Nanobody recognition of a ParB C-terminal domain-containing protein

The target is a bacterial centromere-binding protein ParB C-terminal domain-containing protein.

Target sequence: MTSTWKPHEKHGTLSEKDKRELPESVFAFPGKRKEPMTDAGHVRNAIARFDQVQGVTDKDRDLAFQNILAAAKHYGVEVAETNWHQLGKLPHTPNPAH

Starting nanobody, numbered sequentially along its chain: DVQLQASGGGSVQAGGSLRLSCVASQNISSLGFAGWYRQVPGSQRERVALILDDGIDYAGSVEGRFTISRDNAKNSIYLQMNNLKPEDSAVYYCRAYKGRSYWGQGTQVTVSS

Predicted starting complex, target first:
Amino acid sequence: MTSTWKPHEKHGTLSEKDKRELPESVFAFPGKRKEPMTDAGHVRNAIARFDQVQGVTDKDRDLAFQNILAAAKHYGVEVAETNWHQLGKLPHTPNPAH
Amino acid sequence: DVQLQASGGGSVQAGGSLRLSCVASQNISSLGFAGWYRQVPGSQRERVALILDDGIDYAGSVEGRFTISRDNAKNSIYLQMNNLKPEDSAVYYCRAYKGRSYWGQGTQVTVSS
Repeated sequence: MTSTWKPHEKHGTLSEKDKRELPESVFAFPGKRKEPMTDAGHVRNAIARFDQVQGVTDKDRDLAFQNILAAAKHYGVEVAETNWHQLGKLPHTPNPAH
Repeated sequence: DVQLQASGGGSVQAGGSLRLSCVASQNISSLGFAGWYRQVPGSQRERVALILDDGIDYAGSVEGRFTISRDNAKNSIYLQMNNLKPEDSAVYYCRAYKGRSYWGQGTQVTVSS
């Protein structure tokens, strides 16, 4: 699985304007623009929130994990997990209509 | 390996308070992050409060009512829960991250109306 993540450093709390202006490539979930990873702290945010991201498929999670690994390597964040099932321990699939 | 023991749950009336504790078996001063999550039966586990490098992150539903803290000397993470509501009823789990996740066994919180 090839990562789509590319570095674009931005520290601190990201406003809605900030998130709209960020390249899609900084997000763990680029198509959904979820979990921006613009520094080490944001990489940790993505790990901490991984299993709560809504509206994503297991294919999306496969890509997001590769993006987290790429960003973690860039920012020096340790990740011992080898697949996303180990991060939050719960697979997420699209919810049926309700 | 880090082992986490969560405690402090119980039954309270709405408007009440509880303090959850999570004690680690090893030094937690170098954690990547730590926090509390909760799960209601039939639902996914959700974030409640996280201690991150760049600050503390609360779920919107608990902000202003819950306070997370860490005491490195006691290898402990705390969640002070004030003004509790019935929707806060859940099993609460602590999580510590250092290269991988470590989870506590959970402690039940029940808030009666």

Every structure and outcome here reflects a prediction model's view of the interface, not a laboratory measurement.

1. Replacing the binder's Arg95 with Glu, Gly99 with Asp and Arg100 with Tyr, all in CDR3, is predicted to diminish binding greatly. Originally, Arg95 hydrogen-bonds to the backbone of target Ala48, Gly99 pairs backbone to backbone with target Ala80, and Arg100 grazes target Ala80 and Glu81. The variant has no reliable placement, perhaps because a more acidic loop is ill suited to the surroundings of Glu81. The starting design remains the current lead.

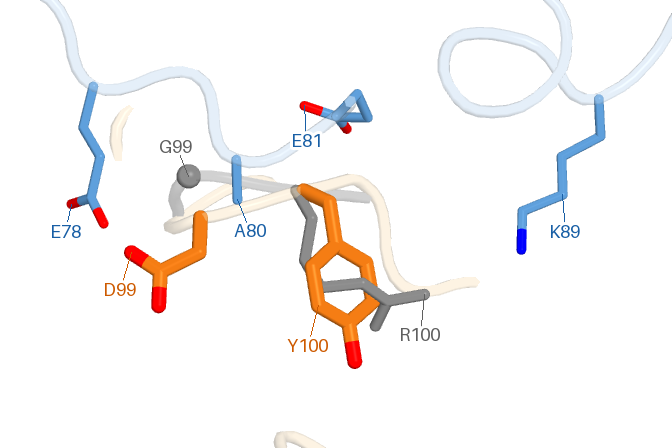
Gly99 to Asp and Arg100 to Tyr are overlaid on the earlier pose near target Glu78, Ala80, Glu81 and Lys89, with old side chains gray, new ones orange and target residues blue. Each close-up shows one of several predicted models, with close polar atoms joined by dashes; a bond that most other predictions lack is treated as absent in the text.

2. Ile28 to Thr in CDR1, with Arg95 to Phe, is predicted to be beneficial. Position 28 makes no lasting contact in either form, and Phe95 gives up the bond to target Ala48 without forming another. The binder's Tyr37 and Leu50 also lose their hold on Ala48, while its Arg47 trades a backbone hydrogen bond to target Gln52 for a side-chain one. These contacts do not explain the gain. Both replacements are carried forward.

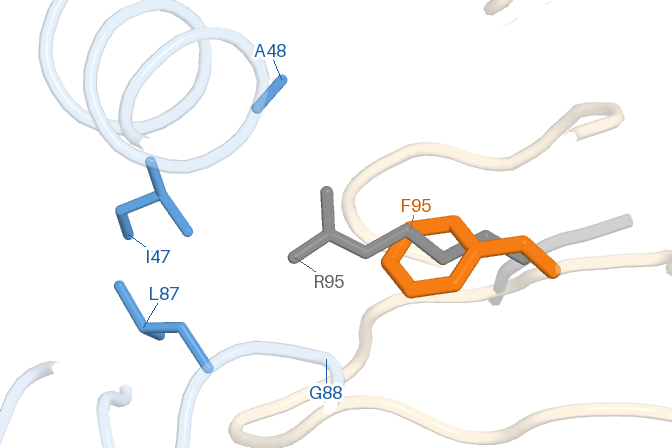
Arg95 to Phe is shown with target Ile47, Ala48, Leu87 and Gly88.

3. Leu50 to Tyr in CDR2 and Tyr97 to Asp in CDR3 together score far below the current lead. Leu50 only brushes target Ala48, but Tyr97 lies against target Ile47 and Glu81 and hydrogen-bonds to the latter. No dependable complex emerges. A likely cause is that aspartate removes the ring's broad surface and sets one acid beside another, although added bulk at position 50 may contribute.

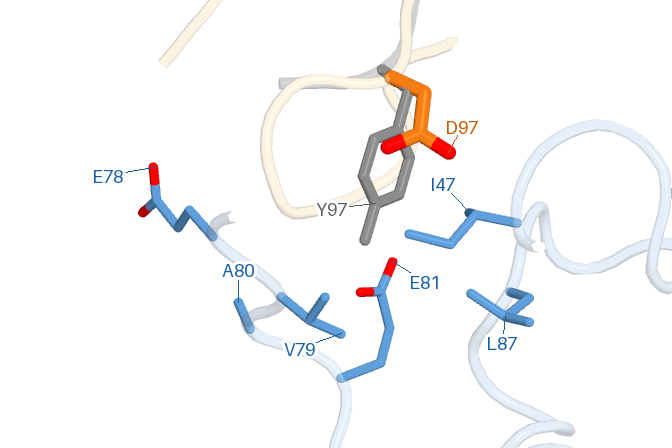
Tyr97 to Asp is overlaid on the earlier pose beside target Ile47, Glu81 and Leu87.

4. Leu52 to Gln and Asp53 to Glu in CDR2, with Gly99 to Ala, are computed to be unfavorable. In the current lead, Leu52 skims target Asn45, Ala48 and Arg49, while Asp53 rests on target Gly41 and forms a salt bridge with Arg44 on the same helix. The new arrangement is uncertain. Glutamate keeps the charge but alters its reach, and alanine may hinder the backbone pairing with target Ala80.

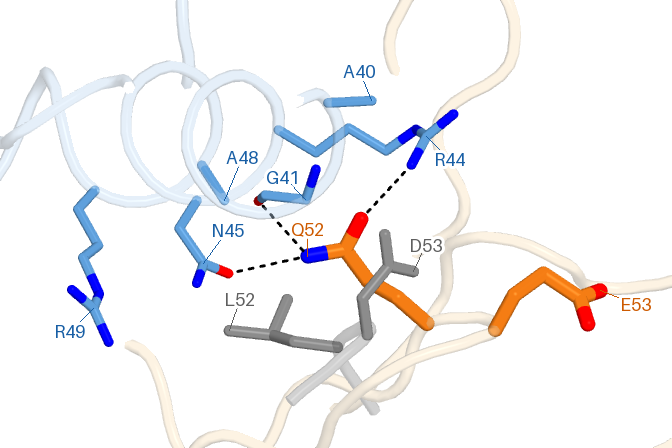
Leu52 to Gln and Asp53 to Glu appear with target Gly41, Arg44, Asn45, Ala48 and Arg49.

5. Gly32 to Asp and Phe33 to Tyr in CDR1, with Phe95 to Arg, are predicted to boost binding. Asp32 leans on target Arg44, which glycine scarcely reached, and its negative charge plausibly suits that neighbor. Tyr33 keeps the ring's contact with target Ile47 and Ala48 but not Arg44. The restored Arg95 now hydrogen-bonds to the backbones of target Leu87 and Gly88, and the binder's framework Arg45 meets target Lys89. No single replacement can be credited, and all pass into the current lead.

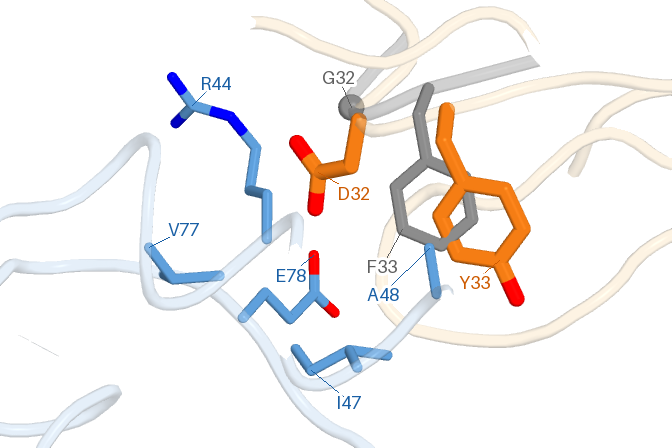
Phe33 to Tyr and Gly32 to Asp are shown with target Arg44, Ile47 and Ala48.

6. The design carrying Arg95 to Ser, Tyr97 to Val and Arg100 to Trp is predicted to be strongly deleterious. Its position on the target is unresolved. Serine is probably too short for Arg95's bonds to the target backbone, and valine cannot supply Tyr97's hydrogen bond to target Glu81. Tryptophan also removes a positive charge from the fringe of that acidic site.

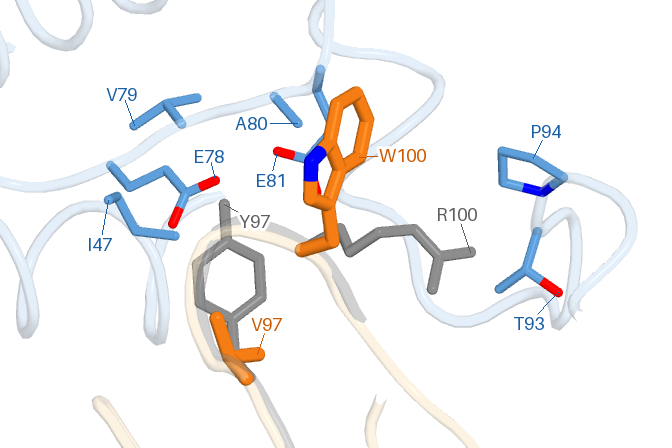
Arg100 to Trp and Tyr97 to Val are overlaid on the earlier pose near target Ile47, Ala80, Glu81 and Thr93.

7. Asp32 to Glu with Asp53 to Phe scores far below the current lead. Both aspartates engage target Arg44, the first through packing and the second through a salt bridge. The variant yields no trustworthy contacts, but phenylalanine cannot form an ion pair, and the longer acid at position 32 apparently does not compensate.

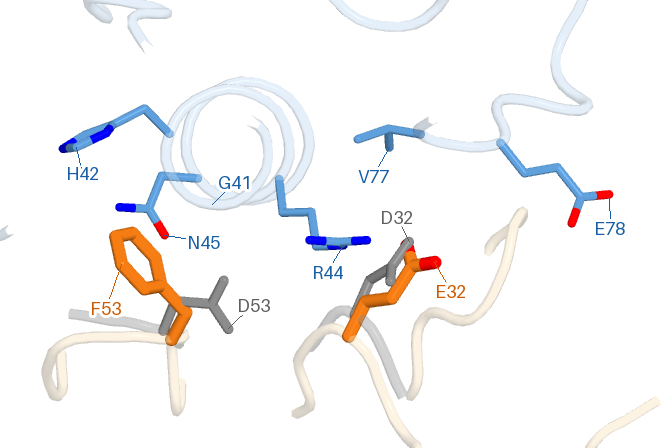
Asp53 to Phe and Asp32 to Glu appear with target Gly41, Arg44 and Asn45.

8. Leu52 to Gln, with Lys98 to Tyr and Ser101 to Thr in CDR3, is computed to be highly unfavorable. Leu52 sits against target Arg49 in the current lead, whereas Lys98 and Ser101 only graze target Glu78 and Glu81, respectively. With no clear binding mode afterward, the cause stays open. Losing leucine's nonpolar surface or lysine's attraction to the acidic loop could each matter.

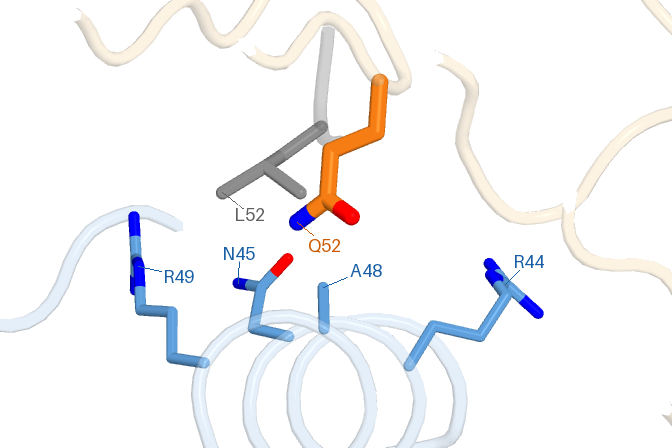
Leu52 to Gln is overlaid on the earlier pose beside target Arg44, Asn45, Ala48 and Arg49.

9. Asp54 to Ser in CDR2 and Gly99 to Ser are predicted to diminish binding sharply. Asp54 hydrogen-bonds to target Asn45 and forms a salt bridge with target Arg49, an ion pair that serine cannot keep. Gly99 may need glycine's conformational freedom to meet the backbone of target Ala80. Either loss could explain why this design cannot be placed reliably.

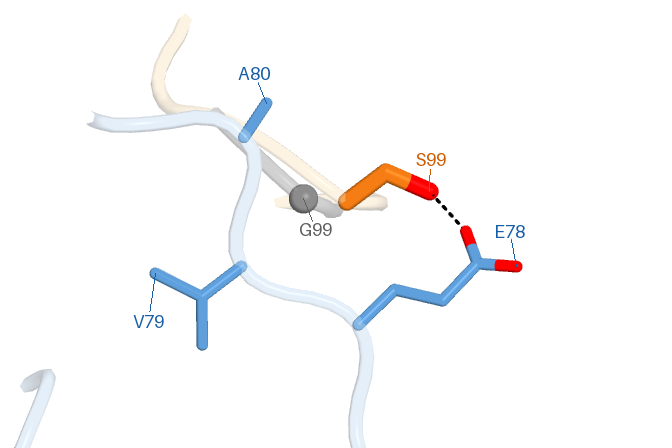
Gly99 to Ser is shown with target Glu78, Val79 and Ala80.

10. Tyr33 to Phe and Ser101 to Ile are predicted to boost binding greatly. Phe33 covers target Ile47 and Ala48 as tyrosine did, so that packing needs no hydroxyl. Where serine hardly met the target, Ile101 makes a backbone hydrogen bond to Glu81 and settles its side chain against Leu87. Elsewhere, binder Tyr37 gains packing and a hydrogen bond with target Asp51, and Arg95 again bonds to the backbone of target Ala48, although Asp53 leaves target Gly41. The new hydrophobic contact is a plausible source of the gain, but neither replacement is tested alone. Both are kept.

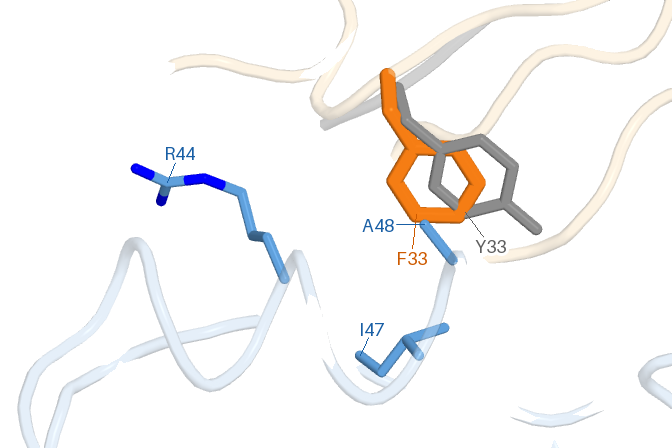
Tyr33 to Phe appears with target Arg44, Ile47 and Ala48.

11. With Leu52 to Gly and Asp54 to Asn, the design scores far below the current lead. Gly52 loses leucine's light contact with the target helix, and Asn54 bonds to the backbone of target Gly41 instead of to Asn45. The salt bridge with target Arg44 passes from Asp53 to Asp32. Arg95 gains a salt bridge with target Asp51, but binder Arg47 approaches the like-charged target Arg49. New ion pairs seemingly cannot offset the disturbance around CDR2.

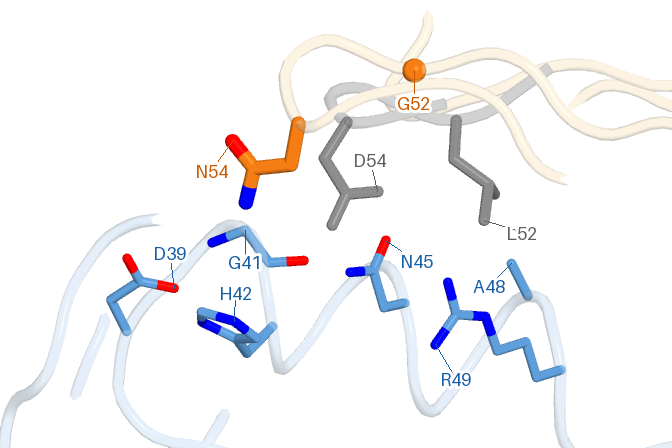
Asp54 to Asn and Leu52 to Gly are shown with target Gly41, Asn45, Ala48 and Arg49.

12. Phe33 to Gln, Leu52 to Arg and Asp54 to Tyr are predicted to be severely deleterious. The resulting interface is undefined, though each replacement has a possible cost. Glutamine takes the ring away from target Ile47 and Ala48, arginine brings positive charge toward target Arg49, and tyrosine replaces the acid that bonds to target Asn45.

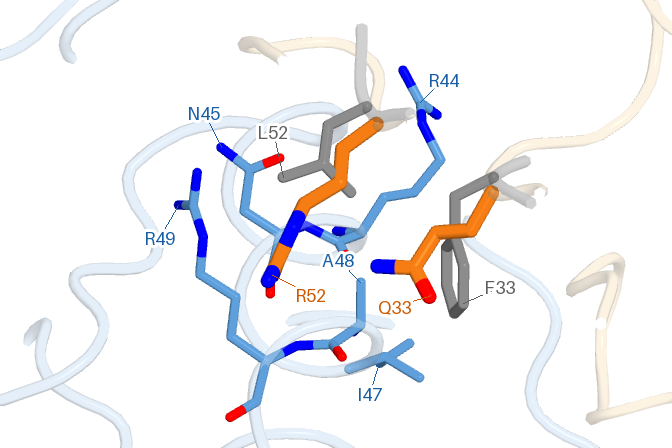
Leu52 to Arg and Phe33 to Gln are overlaid on the earlier pose near target Asn45, Ile47, Ala48 and Arg49.

13. Asp32 to Leu with Leu52 to Gln is computed to be very unfavorable. The design finds no convincing fit. It removes an acid from beside target Arg44 and puts an amide where leucine skims the helix. Every design containing Gln52 has fared worse, which suggests a preference for leucine, although other replacements always accompany it.

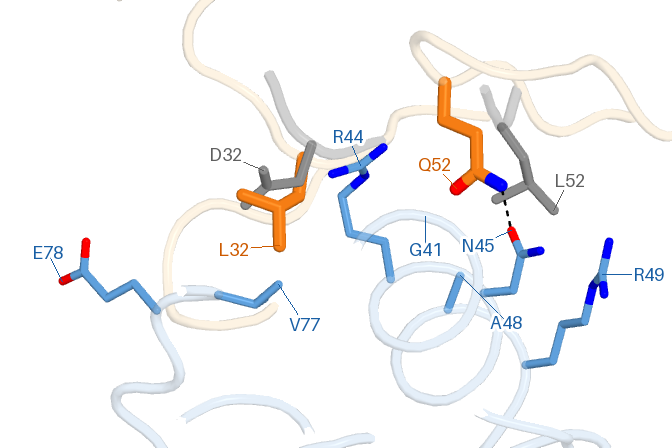
Leu52 to Gln and Asp32 to Leu appear with target Arg44, Asn45, Ala48 and Arg49.

14. Asp57 to Gly in CDR2, Tyr97 to Glu and Gly99 to Tyr are predicted to diminish binding greatly. Glycine cannot retain Asp57's salt bridge with target Arg49. Glu97 may repel target Glu81, and a ring at position 99 may crowd the backbone pairing with target Ala80. These are inferences from the old contacts, since the new ones are uncertain.

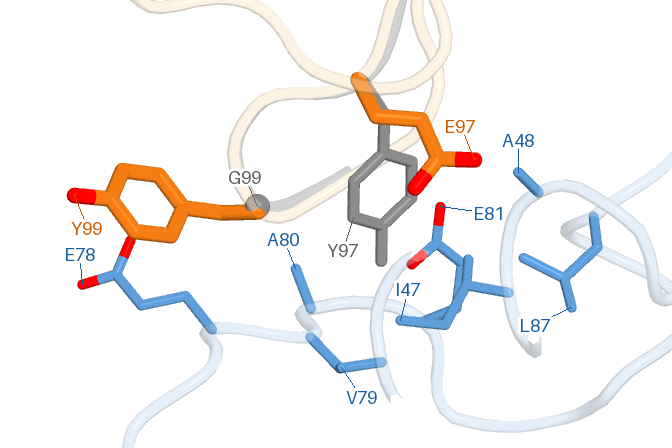
Tyr97 to Glu and Gly99 to Tyr are overlaid on the earlier pose beside target Ile47, Glu78, Ala80 and Glu81.

15. Leu52 to Asn and Tyr97 to Met score far below the current lead. Asn52 gains a hydrogen bond to target Asn45. Met97 lies against target Ile47 and Val79 but lacks tyrosine's packing and hydrogen bond with Glu81, so hydrophobic contact alone may be insufficient here. The salt bridge with target Arg44 also shifts from Asp53 to Asp32, as in design 11.

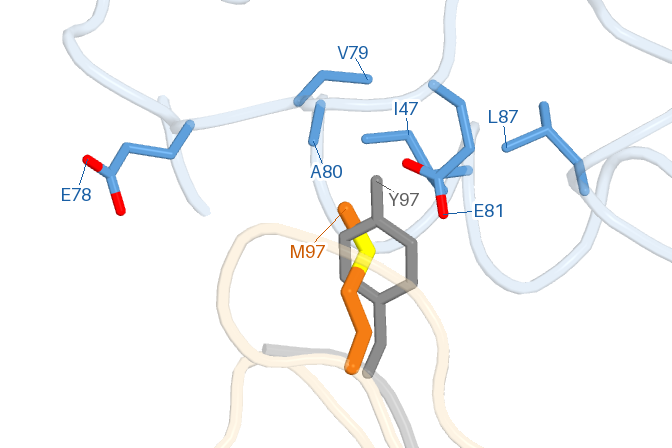
Tyr97 to Met is shown with target Ile47, Val79 and Glu81.

16. Asp32 to Arg with Asp53 to Trp is predicted to be strongly deleterious. Both acids that engage target Arg44 disappear, and no well-defined complex remains. Repulsion between arginines and loss of the salt bridge are reasonable explanations. The current lead is unchanged.

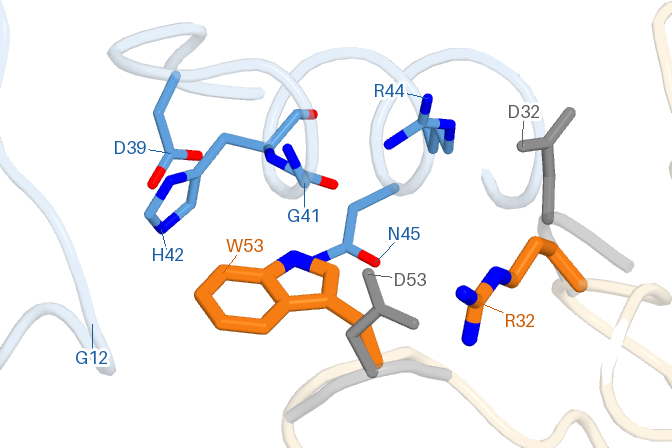
Asp53 to Trp and Asp32 to Arg appear with target Gly41, His42, Arg44 and Asn45.

The best overall is design 10, which scores far above the start and has a confidently predicted interface. Its net replacements are Ile28 to Thr, Gly32 to Asp and Ser101 to Ile.

Final sequence: DVQLQASGGGSVQAGGSLRLSCVASQNTSSLDFAGWYRQVPGSQRERVALILDDGIDYAGSVEGRFTISRDNAKNSIYLQMNNLKPEDSAVYYCRAYKGRIYWGQGTQVTVSS

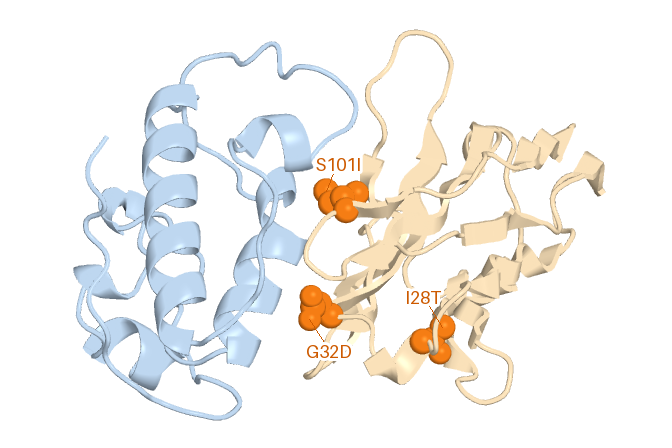
The whole final complex is shown with the target pale blue, the binder pale orange and side chains that differ from the start as orange spheres.

The predictions favor a binder that meets the target's basic helix with acids: Asp32 and Asp53 at Arg44, Asp54 at Asn45, and Asp57 at Arg49. They favor an aromatic ring at binder position 33 over target Ile47 and Ala48, with leucines retained nearby at 50 and 52. In CDR3, the preferred set is Tyr97 spanning target Ile47 and Glu81, Gly99 pairing with the backbone of target Ala80, and hydrophobic Ile101 against target Leu87. Arg95 bonds to the target backbone, although design 2 suggests it is not essential. Framework Tyr37, Arg47, Arg45 and Trp103 complete the interface at target Asp51, Gln52 and Lys89.

Because the replacements all come in combinations, rules for single positions remain tentative. The predictions argue against removing the acids that face the helix, adding acids to CDR3 near target Glu81, enlarging Gly99, or giving up Leu52 or Tyr97.